Editing a minibinder against a glutamine cyclotransferase

The target was the glutamine cyclotransferase of Chryseobacterium taichungense.

Target sequence: MGEGWGLTYDGKNLIASDGTKNIYFLEVSDPSKMVRYISVAGNTEAYDQLNELEYHNGFIYANVWQKPIILKINPKNGEVVGKFDFTEIAKLNTKDPTNDVLNGIAFKGDHMLVTGKLWPKIYEVSIQ

Starting binder: NTIKIRIKEVDGDPNSPVSILFRNVALKMEQRLDAFSRFLRGEITLEQFLEAIEAVMIAEAALKKYLAQ

Structure prediction before any mutation:
Amino acid sequence: MGEGWGLTYDGKNLIASDGTKNIYFLEVSDPSKMVRYISVAGNTEAYDQLNELEYHNGFIYANVWQKPIILKINPKNGEVVGKFDFTEIAKLNTKDPTNDVLNGIAFKGDHMLVTGKLWPKIYEVSIQ
Amino acid sequence: NTIKIRIKEVDGDPNSPVSILFRNVALKMEQRLDAFSRFLRGEITLEQFLEAIEAVMIAEAALKKYLAQ
């Protein structure tokens, strides 16, 4: 694992990203030791530059550096099981959606709260 | 597959409680990531790093409690 970009916790292991397609599972008692890793892949797409991570209800949610998307990832095998596209709200909150990235994911029950580092607003997201 | 979503603006006021709580979660997460890097470089202890993890959990719990009102 290279330099850490994002970090979360699933109740058992630390879960880290390093800007590659890989997500690493680390021992809490010795975070320098990797337990395992997964390689994140979509059906027809490869993803890298994985950045911020959040663990919620059995899935990893990851943003992709400089892209207005969040991936829903199966932690067992790295399969992308869903993609959230925030292009429209990123345009409303920044002049350059490739440089002013999503930064901040939280959950309110089944709804996601999202914002960006320089965004003036916070958005609640539900599945239609 | 792209998930079809409905989006609602929650808050435009940076001084509202939800903005403050959410931004504090983001701050603690940045501090946790910095602490992780420092721990791997041998600059802080495991206990000091675990304190940063706990700080994120406390911030997340406070936001969650506010949202449940």
């Amino acid at each position: 694992m290279g330099e850490g970009w994002g970090l979360t916790y699933d109740g058992k292991n630390l879960i880290a990203s390093d800007g590659t397609k890989n997500i690493y599972f680390l021992e809490v008692s010795d975070p320098s030791k990797m337990v395992r890793y997964i390689s994140v892949a979509g059906n027809t797409e490869a993803y890298d530059q994985l950045n911020e991570l959040e663990y919620h209800n059995g899935f990893i949610y990851a943003n992709v550096w400089q892209k207005p998307i969040i991936l829903k990832i199966n932690p067992k095998n790295g399969e992308v099981v869903g993609k959230f596209d925030f292009t429209e709200i990123a345009k409303l909150n920044t002049k350059d959606p490739t440089n002013d990235v999503l930064n901040g994911i939280a959950f309110k029950g089944d709804h996601m709260l999202v914002t960006g580092k320089l965004w003036p607003k916070i958005y609640e997201v539900s599945i239609q | 597959n792209t998930i079809k979503i409905r989006i609602k603006e929650v808050d435009g006021d940076p001084n509202s409680p939800v903005s403050i709580l959410f931004r504090n979660v983001a701050l603690k997460m940045e501090q946790r990531l910095d602490a992780f890097s420092r721990f791997l470089r041998g600059e802080i202890t495991l206990e000091q790093f675990l304190e940063a993890i706990e700080a994120v959990m406390i911030a997340e719990a406070a936001l969650k409690k506010y949202l449940a009102q």

All structures and changes in binding described here were computed predictions, not laboratory measurements.

The first candidate was I5M+E60R. Binder I5 lay against target F84, F86 and V125, while E60, in the binder's second helix, sat near the like-charged target E54. Carrying both edits, the binder formed a predicted interaction that matched that of the start, which remained the incumbent, the best design so far. M5 kept those neighbours and added target D85, and R60 made a salt bridge with E54. Pairing the charges brought no evident gain in this combination.

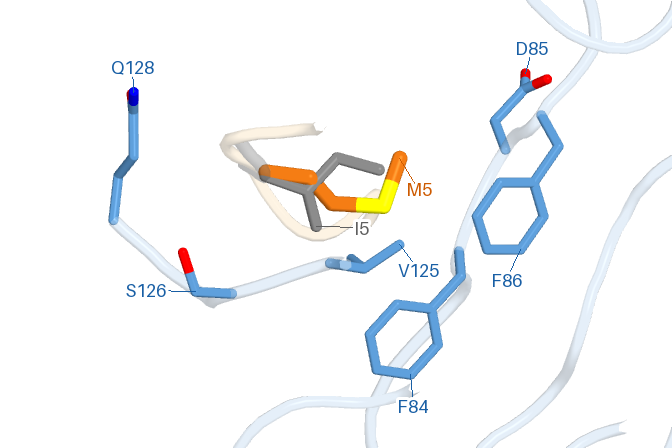
I5M beside target F84, D85, F86 and V125, with the old side chain gray, the new one orange and the target blue. Only one of the repeated predictions is pictured each time, with dashes for its possible hydrogen bonds; the text counts only contacts that most of the models share.

Next came I3E+E9D+D11A. Binder I3, in the opening loop, touched target G82, F84 and I127. Along the binder's strand, E9 met target K121 and Y123, and D11 bonded to target I122 backbone to backbone. Predicted affinity worsened. E3 lost I127, D9 lost Y123, and binder N1 lost its backbone bond to target K83. Together, these losses may have loosened the segment.

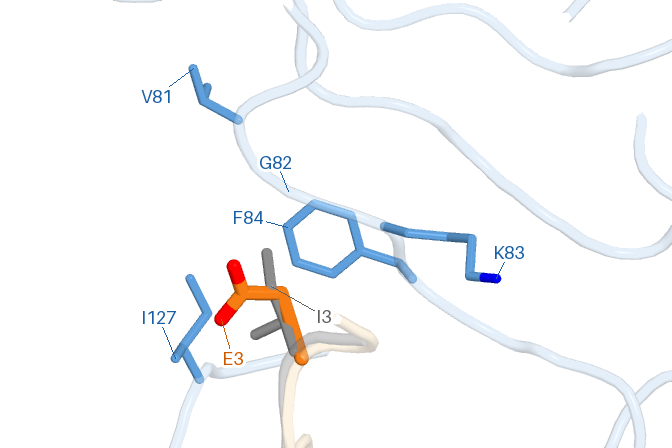
I3E near target G82, K83, F84 and I127.

F22W+M29L changed the first helix, where F22 nestled among target G104 to A106, L113 to T115 and I122, and M29 grazed target E52 and E54. In this variant, modelled recognition was poorer than in the incumbent. W22 kept the same neighbours, and L29 made no lasting contact. Tryptophan may have crowded the pocket, though neither edit was tried alone.

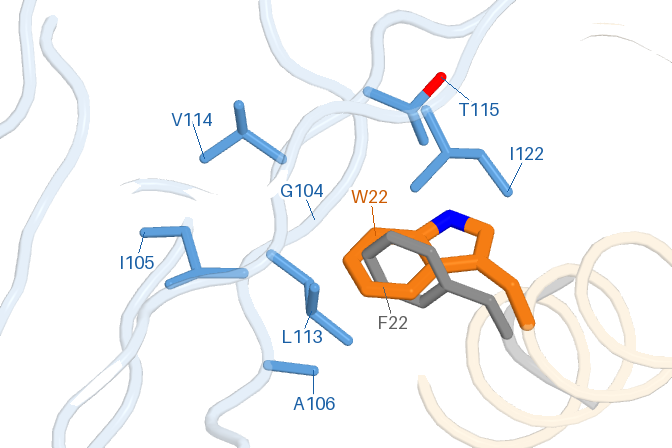
F22W among target I105, A106, L113, T115 and I122.

I5L+I7Y+L33Y replaced three hydrophobic side chains: I5 beside target F84, F86 and V125, I7 beside target I89 and Y123, and first-helix L33 beside target W5 and G6. The binder's predicted interaction was weaker than the incumbent's. L5 kept its partners, Y7 added V125, and Y33 traded G6 for target G4. The bulky, partly polar tyrosines perhaps fitted less well.

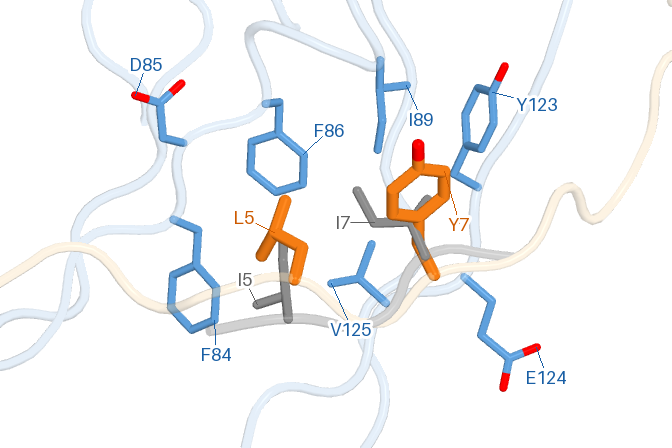
I5L+I7Y near target F84, F86, I89, Y123 and V125.

T2Y+E9L+L33M followed. Binder T2 skimmed target K83 and D85, E9 formed a salt bridge with target K121, and L33 rested on target W5 and G6. Predicted affinity was roughly maintained. Y2 settled against K83 and D85, and M33 added target G4 and L7. L9 lost the bridge but still touched K121 and target Y123, so either the charge mattered little or the other edits compensated.

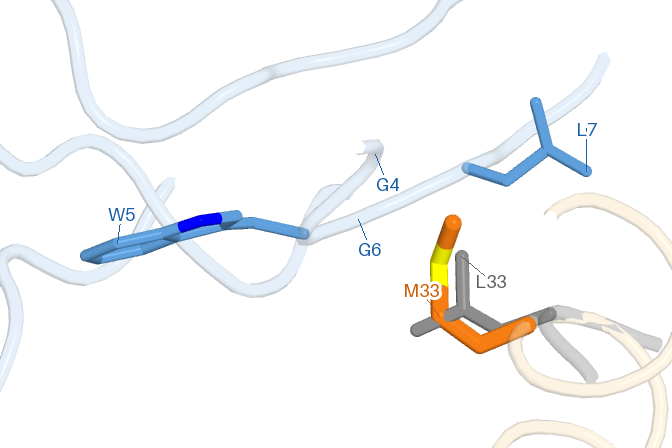
L33M beside target G4, W5, G6 and L7.

T2Q+F36L altered the lightly engaged T2 and first-helix F36, which lay on target M1, L7 and L26. In this variant, computed recognition about equalled the incumbent's. Q2 stayed peripheral, while L36 touched target L7 and P31. A smaller hydrophobic residue apparently sufficed on this greasy patch.

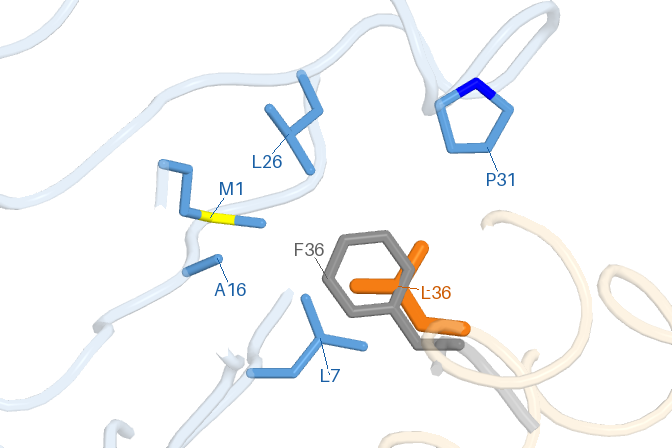
F36L with target M1, L7, A16, L26 and P31.

R6V+E9V edited the strand, where R6 shared a backbone hydrogen bond with target S126 and E9 paired with target K121. The resulting interaction was predicted to be about as strong as the incumbent's. V6 kept the bond and touched target Q128, while V9 stayed against target K121 and Y123. The lost salt bridge may have been offset by a new one between binder K8 and target E124, and valine generally suits strands.

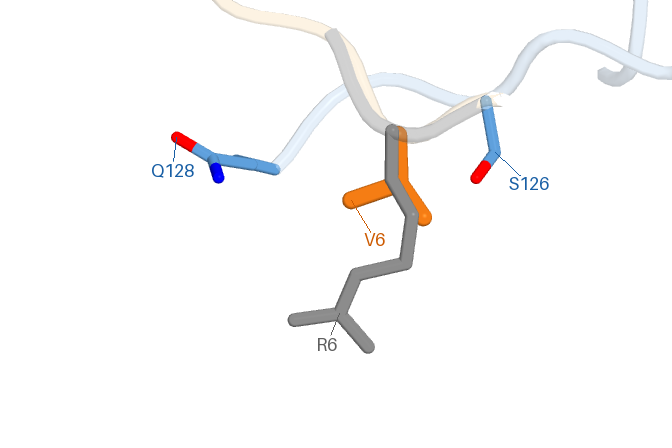
R6V next to target S126 and Q128.

N1Y+L67I changed both ends of the binder. N1 bonded to the backbone of target K83, and L67, in the second helix, leaned on target K108 and L113. Expected affinity fell. Y1 added packing and a hydrogen bond with target V81, but I67 lost L113. That hydrophobic contact may have been worth more than the additions.

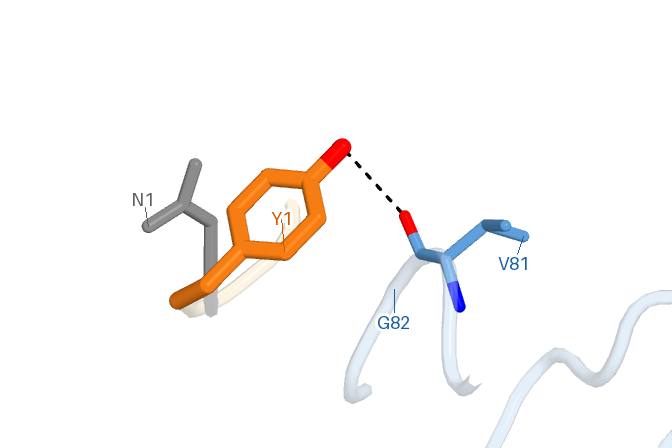
N1Y near target V81 and G82.

D11S+S37N came next. D11 held the backbone of target I122, and S37, in the first helix, had no consistent partner. In this variant, predicted recognition was greatly improved, and it became the incumbent. S11 kept the backbone bond. N37 reached target G4 and hydrogen-bonded to its backbone, and binder F36 gained target A16. The longer amide plausibly anchored the helix, although removing the charge at position 11 could also have helped.

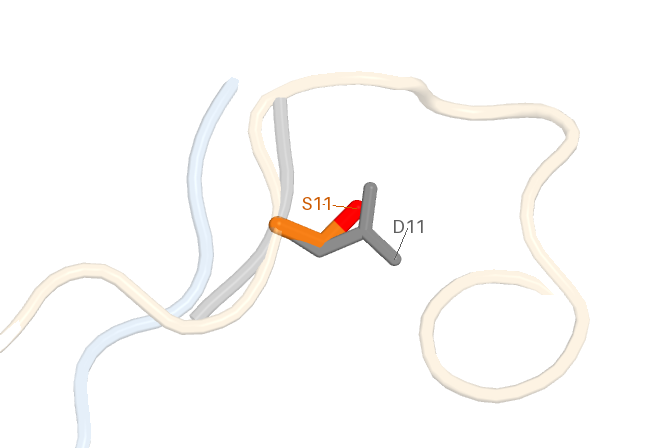
D11S, with no target residue close enough to be drawn.

N37S+F39Y+L40Q was built on that design, in which N37, F39 and L40 met target G4, P31 and S32, respectively. With these edits, the modelled interaction was far weaker than the incumbent's. Y39 still met P31, but S37 let go of G4, Q40 left S32, and binder F36 lost target A16. Losing the asparagine's bond was a likely cause, perhaps compounded by the polar residue at 40.

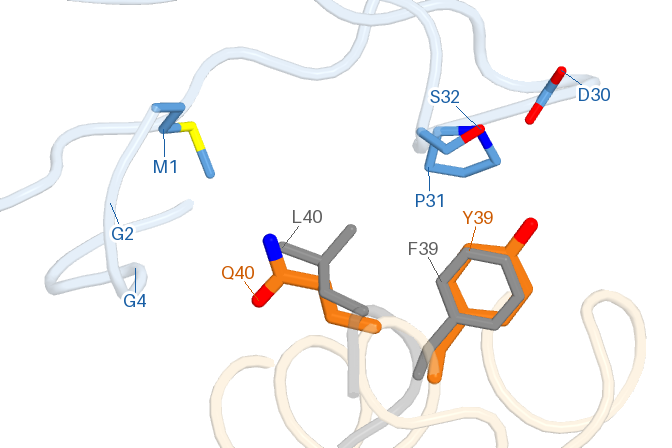
F39Y+L40Q near target M1, G4, P31 and S32.

K4N+E30N involved loop residue K4, backbone-bonded to target Q128, and first-helix E30, which only brushed target N103 and K117. Computed affinity held about level. N4 preserved the bond, and N30 remained in faint contact with N103, suggesting that neither original side chain contributed much.

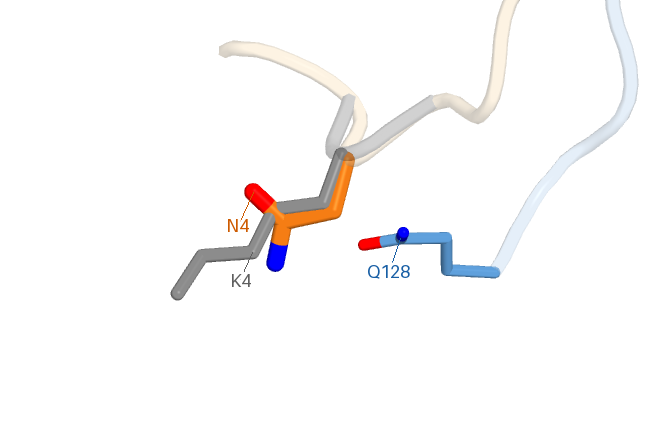
K4N beside target Q128.

In K8Y+S11D+R32V, the outgoing K8 and S11 had backbone bonds to target E124 and I122, while first-helix R32 hydrogen-bonded to the backbone of target L7. Predicted recognition was poorer than in the incumbent. The strand's bonds survived, but V32 touched L7 without bonding, and binder L33 lost target G4. The missing hydrogen bond, the restored negative charge at 11, or both could have been responsible.

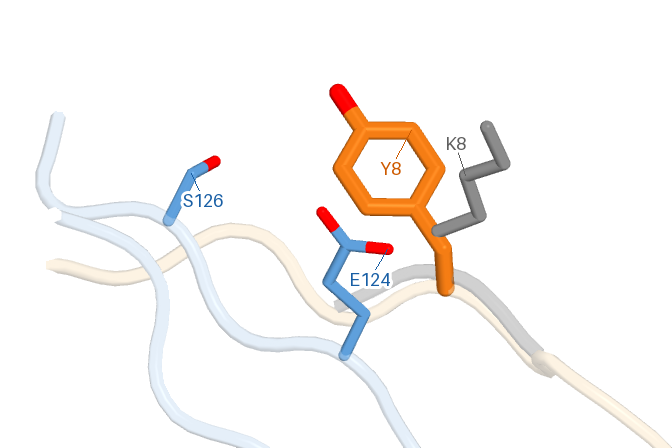
K8Y beside target E124 and S126.

N1A+N37R replaced two asparagines, bonded to the backbone at target K83 and G4, respectively. The binder carrying them formed a far weaker predicted interaction than the incumbent. Yet both bonds persisted, and R37 even added a salt bridge with target E3. The contacts did not explain the drop.

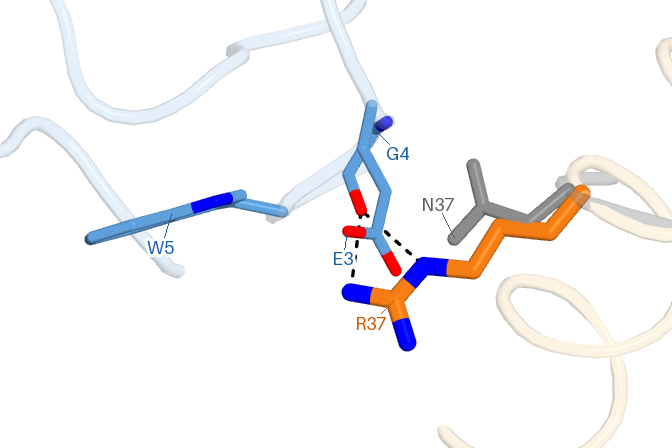
N37R near target E3, G4 and W5.

I3E+G12N changed two loop residues: I3, against target G82, K83, F84 and I127, and G12, just within reach of target P120 and K121. Predicted affinity was essentially unchanged. E3 stopped packing against K83 and I127 but kept its backbone bond, while N12 rested on K121. Glutamate at 3 was thus tolerated here, hinting that it had not been the sole trouble in I3E+E9D+D11A.

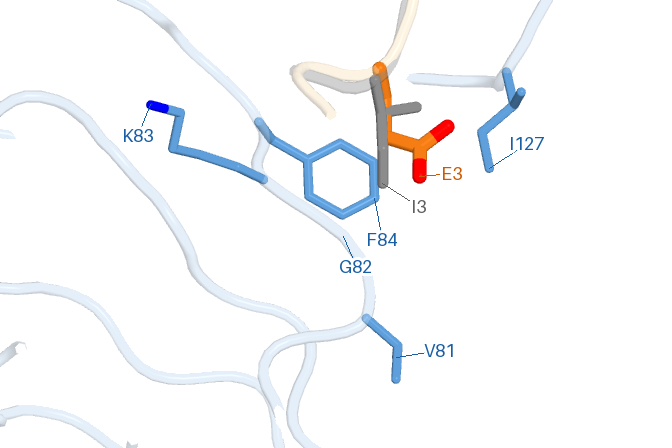
I3E with target G82, K83, F84 and I127.

V10M+M29P altered strand residue V10, which lay across target I122, Y123 and E124, and M29, at the fringe of target E54. In this variant, modelled recognition was far poorer than in the incumbent. M10 touched target L113 and I122, and P29 met target E52. Binder S11 lost its bond to I122, and binder F22 lost target G104 and I105. Proline, which cannot donate a backbone hydrogen bond, probably distorted the helix, and methionine may have displaced the strand.

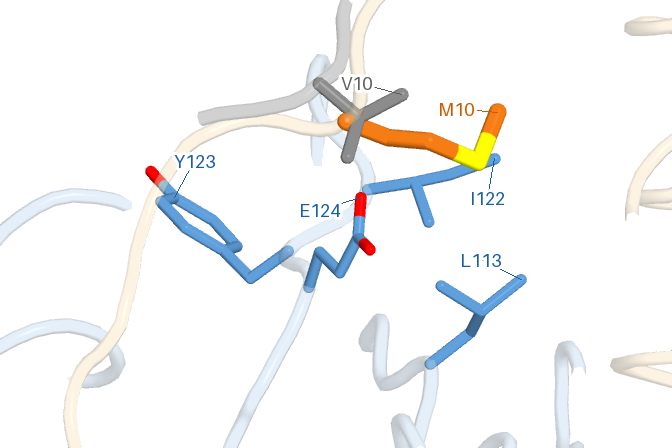
V10M among target L113, I122, Y123 and E124.

Then came M29R+L50Y+K64Q. M29 grazed target E54, while in the second helix L50 grazed target V28 and K64 had no regular partner. Carrying these edits, the binder formed a stronger predicted interaction and took over as incumbent. R29 made a salt bridge with E54, and R29, Y50 and Q64 hydrogen-bonded to the backbone of target I105, V28 and F107, respectively. Binder F36 also gained target P31. Engaging nearly idle positions likely helped, though no single edit could be credited.

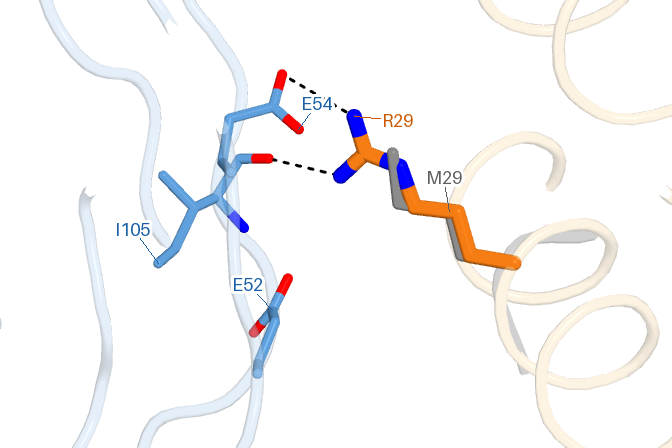
M29R near target E52, E54 and I105.

I3L+A26L was added to that design. I3 lay against target G82 to F84 and I127, and A26, in the first helix, made no sustained contact. Predicted affinity improved, giving a new incumbent. L3 kept the same partners, while the binder's L26 reached target G104. The larger side chain may have filled space beside that glycine, but a better fit at 3 was also possible.

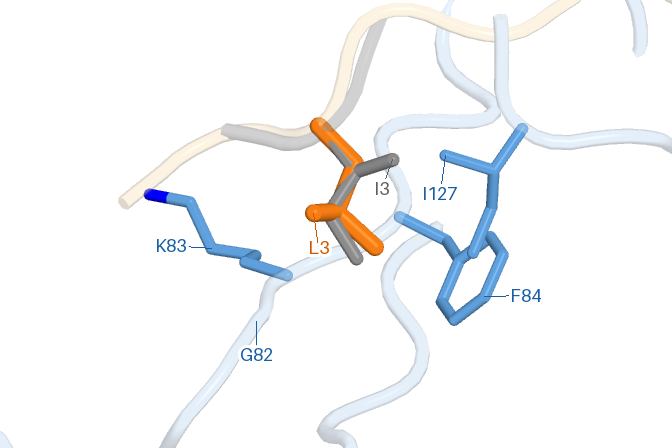
I3L beside target G82, K83, F84 and I127.

S11W+L67I changed S11, backbone-bonded to target I122, and L67, which touched target K108 and L113. In this variant, computed recognition was poorer than in the incumbent. W11 pressed against I122, while binder V10 lost its packing there and binder R23 lost packing with target T115 and a bond to target G116. I67 again lost L113. Crowding by tryptophan and the shorter reach of isoleucine were both plausible causes.

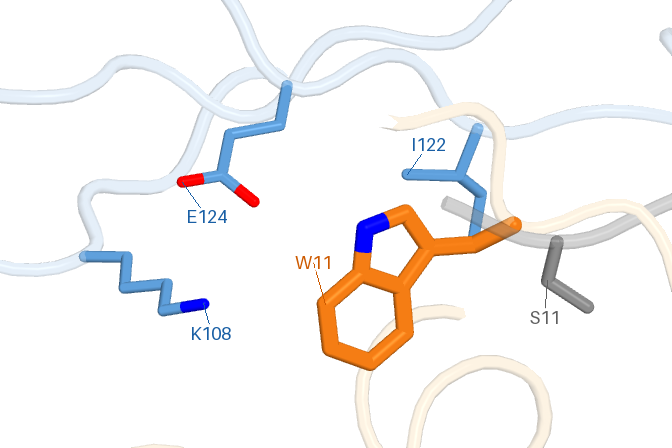
S11W near target K108, I122 and E124.

The best design overall carried I3L+D11S+A26L+M29R+S37N+L50Y+K64Q and was predicted to bind far better than the start.

Final binder: NTLKIRIKEVSGDPNSPVSILFRNVLLKREQRLDAFNRFLRGEITLEQFYEAIEAVMIAEAALQKYLAQ

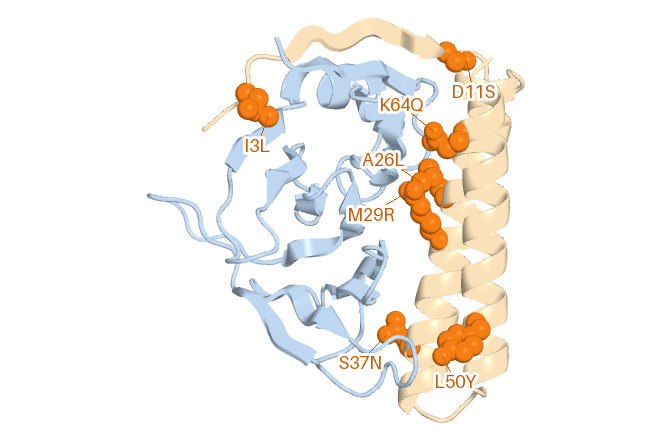
The whole final complex, with the target pale blue, the binder pale orange and side chains that differ from the start as orange spheres.

For this target, the predictions favored a binder strand paired backbone to backbone along target I122 to Q128, with compact hydrophobic residues at 5, 7 and 10. On the binder's helices, they favored phenylalanine at 22 in its pocket, hydrophobic side chains at 33, 36 and 40, and a leucine at 67 reaching target L113. Binder F49 against target L7, L14 and P31, and R23 bonded around target T115, also formed part of the interface but were never varied.

The predicted gains all came in combinations that brought idle helix positions into contact: leucine at 26, arginine at 29 facing target E54, and asparagine at 37, tyrosine at 50 and glutamine at 64 bonding to the target's backbone. A small, neutral serine at 11 and a leucine at 3 accompanied them, while binder positions 2, 4 and 6 tolerated change.

Although every edit was tested in company, the predictions argued against proline within the first helix, larger side chains at 7, 10 and 22, tryptophan at 11, tyrosine at 33, isoleucine at 67, and giving up the binder's R32 or N37.